# Redesigning a nanobody interface on the MepB protein

MepB, a protein from Bacilli, presents a mixed surface to its binder. Nonpolar side chains (L4, L19, L22, F23, I24, P79) lie among charged ones (K8, E20, E25, R44), and much of the site is loop, with exposed backbone that needs hydrogen-bonding partners. A binder must cover the greasy patches without stranding the polar groups between them. Every structure and ranking here is computed; no experiment backs any of them.

Target, MepB: MESLDYLKKNIGKFTTATLENLFIEEQNREYEGVTFSIGKQTFRSRKAKITPKKAGYFVVFWEKDVENNNQPYEAATAPDKLVITVFDQEKIGQFIFPKEILIKKRILSQGEIKGKMAMRVYPNWVEELNKTAAATQKWQREFFVDLTDRFDSKRLDALYFAKKN

Starting design, a nanobody: QVQLVESGGGLVQAGGSLRLSCAASGSISGINSMGWYRQAPGKQREVVATSYSGGITIYADSVKGRFTISRDNDKNTVDLQMNNLKPEDTADYYCRATLRRGPFTQDEYWGQGTQVTVSS

Numbering is sequential along each chain, not an antibody scheme. In the starting model, the side chain of binder N32 (CDR1) hydrogen-bonds to the backbone of target L22 and rests on F23. From CDR2, Y52 covers L22 and I24, while I56 covers M1 and I24. From CDR3, R100 lies on F23, F104 sits against T35, T42, A78 and P79, and Q106 touches N21 and F23. This design is the first incumbent.

## 1. G30S/G55D/Q106G

The variant combines G30S in CDR1, G55D in CDR2 and Q106G in CDR3, and its computed binding goes down sharply. The incumbent stays. Positions 30 and 55 have no lasting target contact before or after. At 106, the hold on N21 and F23 fades to a graze, probably because glycine has no side chain to offer. I56 gains contact with R29, but the three mutations are not separated.

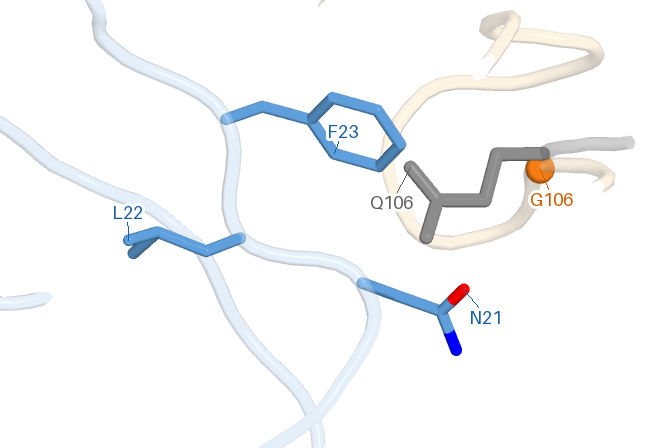
Q106G, with the old side chain in gray, the new one in orange and target residues N21, L22 and F23 in blue. In every panel, a dashed line is a polar contact in that particular model; the text counts only contacts that most of the models share.

## 2. Y52P/G54L

Two CDR2 mutations, Y52P and G54L, are predicted to be severely damaging together, so the incumbent is kept. Y52 covers L22 and I24, and G54 lies loosely near E26 and R29. The variant has no trustworthy modelled placement, so its new contacts cannot be read. One likely factor is the loss of tyrosine's large aromatic ring at 52, though G54L may share the blame.

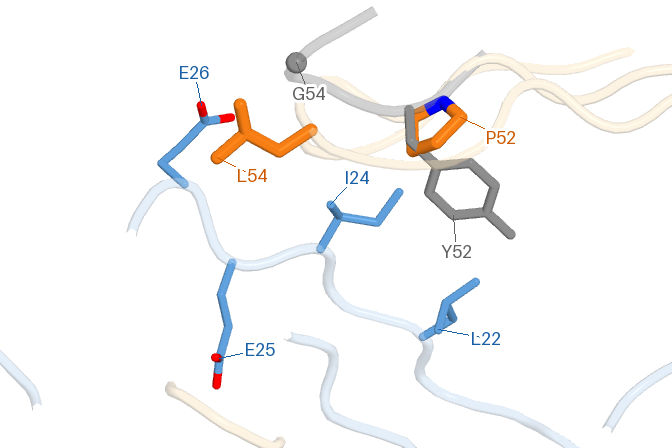
Y52P and G54L laid onto the earlier design's pose, near target residues L22, I24, E25 and E26.

## 3. Y52I/S53F/F104L

This variant carries Y52I and S53F in CDR2 and F104L in CDR3. By the score it is far inferior to the incumbent, which remains in place. Before the change, Y52 covers L22 and I24, S53 brushes I24 and E26, and F104 fills the space beside T35, T42, A78 and P79. The model then loses a dependable pose. Isoleucine and leucine are nonpolar but lack aromatic rings, which may leave both patches less well covered; S53F cannot be ruled out.

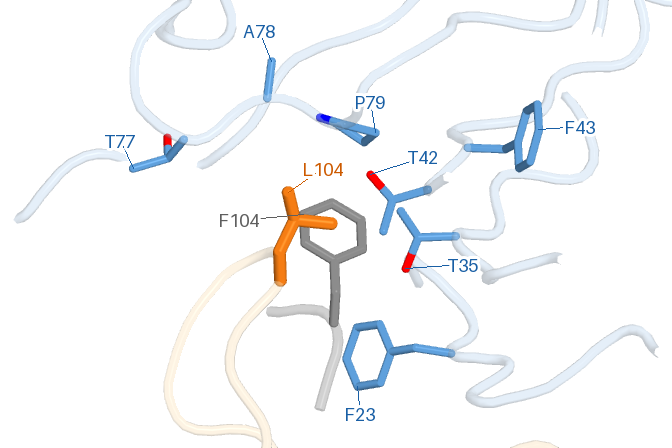
F104L beside target residues F23, T35, T42, F43, T77, A78 and P79.

## 4. G54D/R100K

With G54D in CDR2 and R100K in CDR3, predicted affinity decreases by a wide margin, and the incumbent carries on. R100 rests on F23, and lysine preserves its positive charge, so charge loss there is not the explanation. D54 introduces a negative charge near E26, a possible source of repulsion, although R29 is also close. No reliable pose exists to settle the matter.

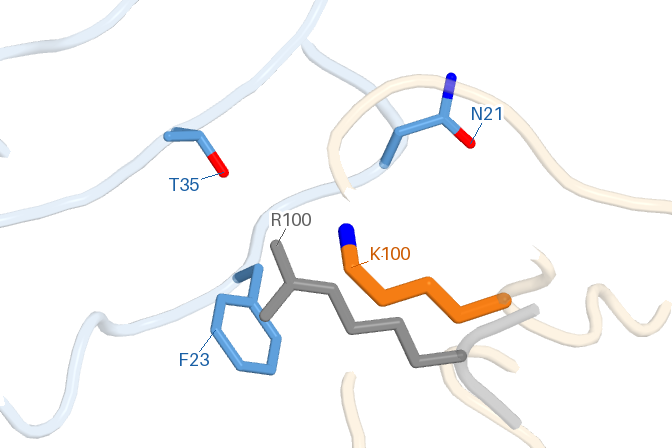
R100K near target residues N21, F23 and T35.

## 5. Y52L/I58F/Q106L

Y52L and I58F in CDR2 join Q106L in CDR3, and the modelled interaction gets much weaker. The incumbent is unchanged. Y52 and Q106 supply established contacts, to L22 and I24 and to N21 and F23 respectively, whereas I58 only skims L4 and K8. The variant's placement is too uncertain to show what replaces them. Leucine at 52 lacks both the ring and the hydroxyl of tyrosine, a plausible contributor among three.

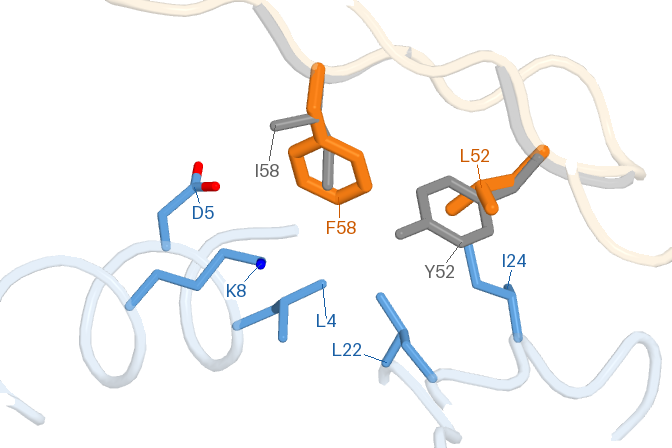
Y52L and I58F laid onto the earlier design's pose, near target residues L4, D5, K8, L22 and I24.

## 6. N32D/F104Y

N32D in CDR1 and F104Y in CDR3 make a variant whose computed binding falls steeply, leaving the incumbent where it was. N32 uses its side chain to hydrogen-bond to the L22 backbone, and F104 lies against T35, T42, A78 and P79. Both mutations are close in size to the originals, so polarity is the likelier issue: D32 brings a negative charge, and Y104 a hydroxyl beside nonpolar A78 and P79. Without a dependable pose, their shares stay unknown.

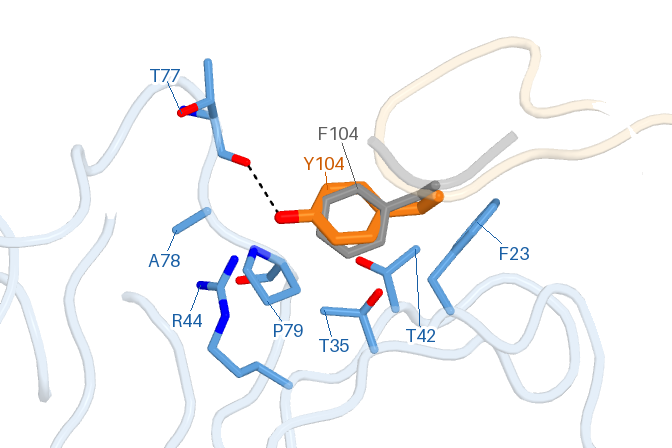
F104Y near target residues F23, T35, T42, R44, T77, A78 and P79.

## 7. N32G/Y52M

N32G in CDR1 and Y52M in CDR2 are together predicted to be highly damaging; the incumbent holds. Glycine has no side chain, so it cannot repeat N32's side-chain hydrogen bond to the L22 backbone. Methionine is nonpolar but not aromatic, and it takes the place of the ring over L22 and I24. The model finds no convincing arrangement for the pair, and either loss could matter.

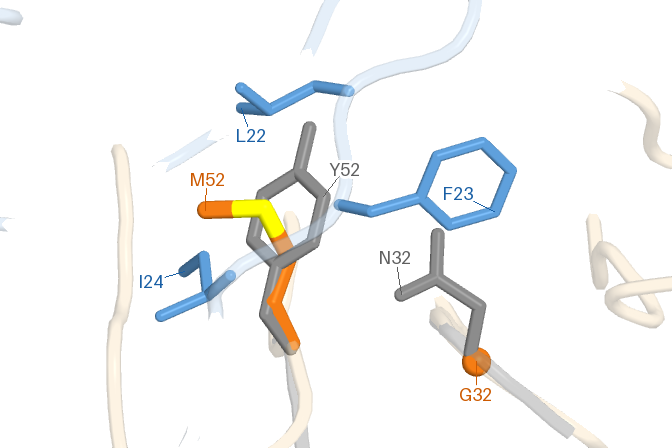
N32G and Y52M laid onto the earlier design's pose, near target residues L22, F23 and I24.

## 8. I56F/T105S

I56F in CDR2 and T105S in CDR3 give a variant that is superior by the score, and it becomes the incumbent. I56 touches M1 and I24; F56 keeps both and adds L4, as might be expected of a larger nonpolar side chain. At 105, a faint contact with F23 becomes an equally faint one with N21 and F23. The gain fits the change at 56 better, but the mutations are not tested apart.

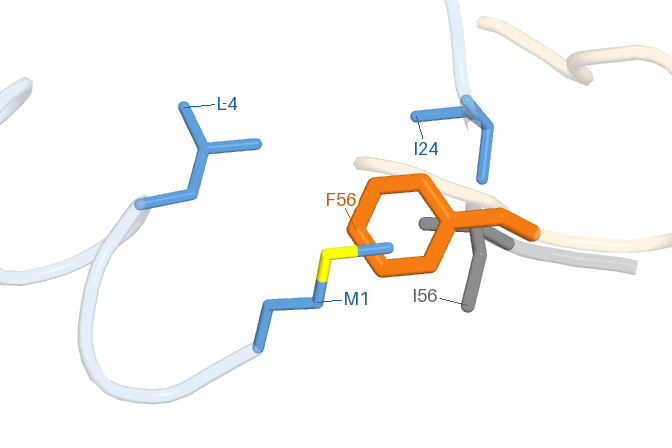
I56F near target residues M1, L4 and I24.

## 9. Q106F

In CDR3, Q106F stands alone, and its predicted affinity increases. The variant replaces the incumbent. F106 stays against N21 but loses Q106's contact with F23, so the local exchange does not explain the gain. The whole pose shifts: the Y52 side chain now hydrogen-bonds to the N21 backbone and rests on N21, and F56 reaches K8. In return, N32 leaves F23, Y52 leaves I24 and F56 leaves M1. The new polar contact by Y52 may outweigh these losses.

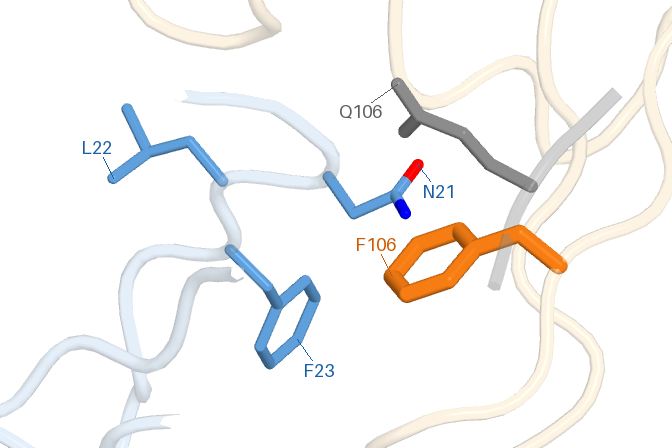
Q106F near target residues N21, L22 and F23.

## 10. T57E

The single CDR2 mutation T57E is predicted to be tolerated: computed binding is about level, and the incumbent stays. Residue 57 hydrogen-bonds to K8 through its own backbone, and that bond survives the change of side chain. Elsewhere, binder R96 loses its salt bridge with E20. Opposite charges at E57 and K8 may offset that loss, though no direct side-chain contact is seen.

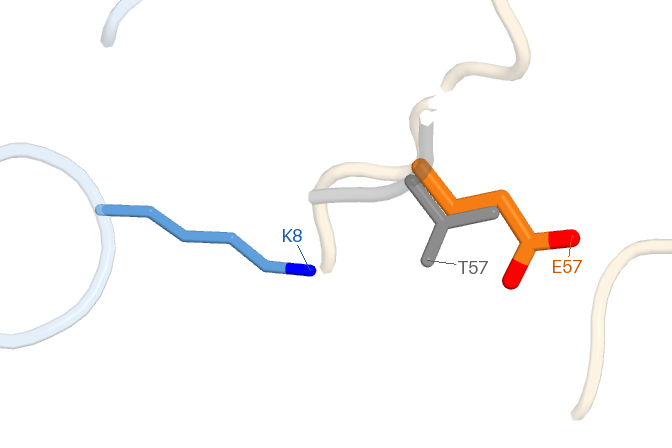
T57E near target residue K8.

## 11. T57E/F104I/F106H

T57E returns in CDR2, now with F104I and F106H in CDR3, and the modelled interaction becomes far weaker. The incumbent remains. I104 keeps T42 and P79 and gains T77, but gives up T35 and F43, consistent with a smaller, non-aromatic side chain. H106 still touches N21, while E57 loses its backbone hydrogen bond to K8. R96 trades its E20 salt bridge for a hydrogen bond to N21, and R100 gains one to T35. Since T57E alone is tolerated, suspicion falls on 104 and 106, which are not separated.

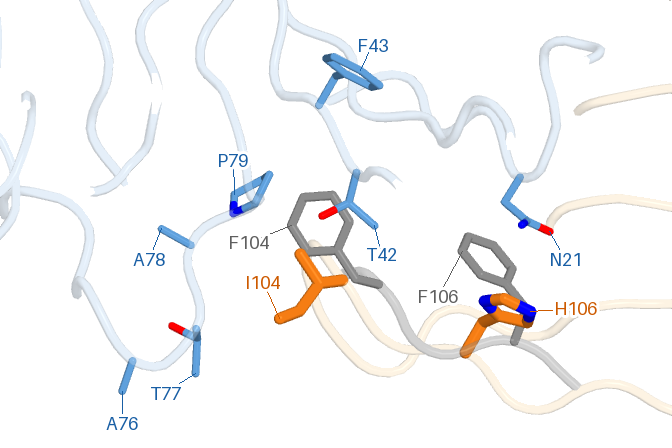
F104I and F106H near target residues N21, T42, F43, A76, T77, A78 and P79.

## 12. Y52L

Alone in CDR2, Y52L is predicted to be severely damaging, and the incumbent is retained. Y52 hydrogen-bonds to the N21 backbone and rests on N21 and L22; L52 keeps only L22. Leucine has no polar group to replace the tyrosine hydroxyl, which likely accounts for part of the drop. F56 regains I24, but I58 loses L19.

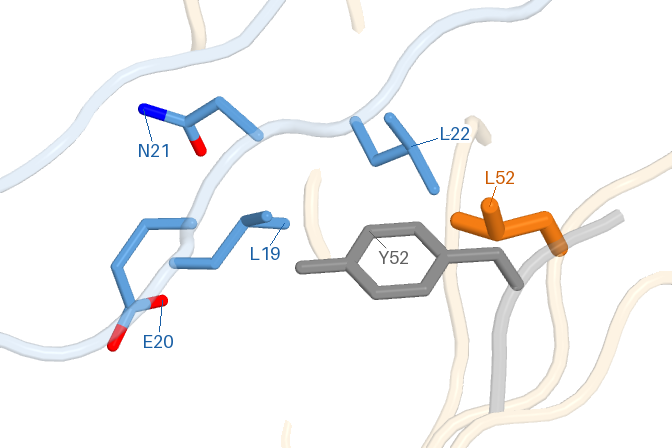
Y52L near target residues L19, E20, N21 and L22.

## 13. Y52A/I58A

Y52A and I58A, both in CDR2, lower the computed binding, clearly but less drastically than Y52L, and the incumbent stays. A52 retains L22 but loses N21 and the hydrogen bond to its backbone, while A58 only grazes T18 and L19. Alanine's small side chain suits this reading. New contacts from Y37 to E20 and from R96 to N21 do not make up the difference. Why this pair falls less than Y52L alone is not clear from the contacts.

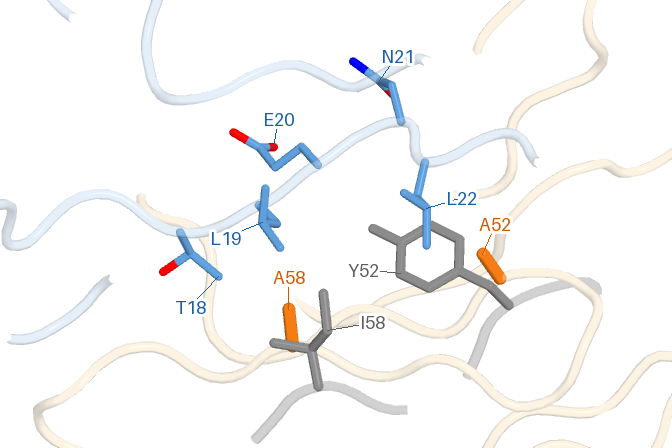
Y52A and I58A near target residues T18, L19, E20, N21 and L22.

## 14. S53Q/F56I/T57E

Three CDR2 mutations, S53Q, F56I and T57E, combine in a variant whose predicted affinity increases; it is the new incumbent. Q53 brushes I24 just as S53 did, and E57 keeps its backbone hydrogen bond to K8. I56 still covers L4 and L22, exchanging K8 for I24, a natural neighbor for a nonpolar side chain. V47 gains E20 and I58 gains K8, while R96 swaps its E20 salt bridge for a hydrogen bond to N21. No single mutation can claim the improvement.

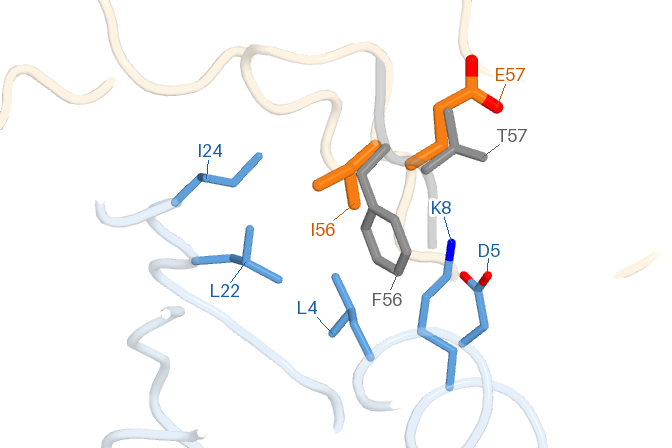
F56I and T57E near target residues L4, D5, K8, L22 and I24.

## 15. L99K/R100P

L99K and R100P, neighbors in CDR3, are predicted to be advantageous together, and the variant becomes the incumbent. Position 99 has no lasting target contact with either residue. P100 keeps the contact with F23 that R100 had, a reasonable match of nonpolar surfaces. Nearby, the backbone of P103 gains a hydrogen bond to T35. That bond may contribute to the gain, but the two mutations are not separated.

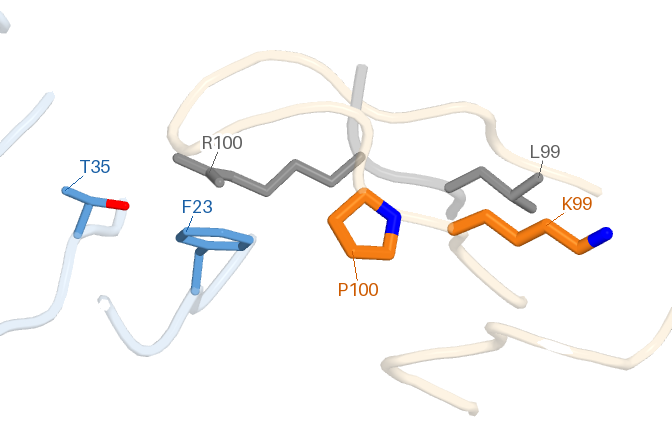
L99K and R100P near target residues F23 and T35.

## 16. P103A

For P103A in CDR3, computed binding is essentially unchanged, so the incumbent stands. A103 preserves the contacts with F23 and T35 as well as the hydrogen bond to T35. Because that bond comes from the binder's backbone, it need not depend on proline's side chain.

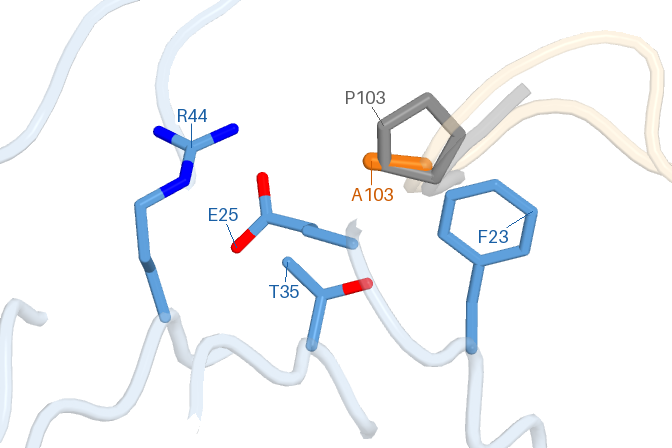
P103A near target residues F23, E25, T35 and R44.

## The final design

The overall best is the L99K/R100P variant from section 15, predicted to be far superior to the starting design. It differs from the start by S53Q, T57E, L99K, R100P, T105S and Q106F; position 56 is isoleucine again.

Final design: QVQLVESGGGLVQAGGSLRLSCAASGSISGINSMGWYRQAPGKQREVVATSYQGGIEIYADSVKGRFTISRDNDKNTVDLQMNNLKPEDTADYYCRATKPRGPFSFDEYWGQGTQVTVSS

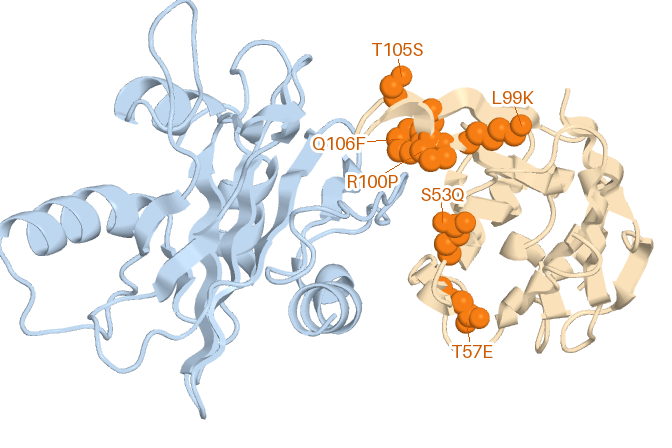
The whole final complex, with the target in pale blue, the binder in pale orange and side chains that differ from the start as orange spheres.

## What this target wants from a binder

The predictions favor tyrosine at 52 most clearly. It pairs an aromatic ring over N21 and L22 with a side-chain hydrogen bond to the loop backbone; every replacement tried there loses, and Y52L does so alone. At 106, phenylalanine is the supported choice, since Q106F gains by itself. Glycine, leucine and histidine appear there only in losing combinations.

Evidence elsewhere is softer. Phenylalanine at 104 suits the patch formed by T35, T42, F43 and P79, and asparagine at 32 serves the L22 backbone, but their replacements fail only in company. Position 56 wants a nonpolar side chain over L4 and L22, and both isoleucine and phenylalanine occur in improved variants. I58 is best kept, again on shared evidence. P100 preserves contact with F23, though its benefit is tied to K99.

Some positions are forgiving: E57 replaces threonine, and A103 replaces proline, with little predicted change, as backbone hydrogen bonds persist. What the predictions advise against is trimming Y52, and, more tentatively, removing the aromatic ring at 104, adding a hydroxyl there, or replacing G54 with leucine or aspartate.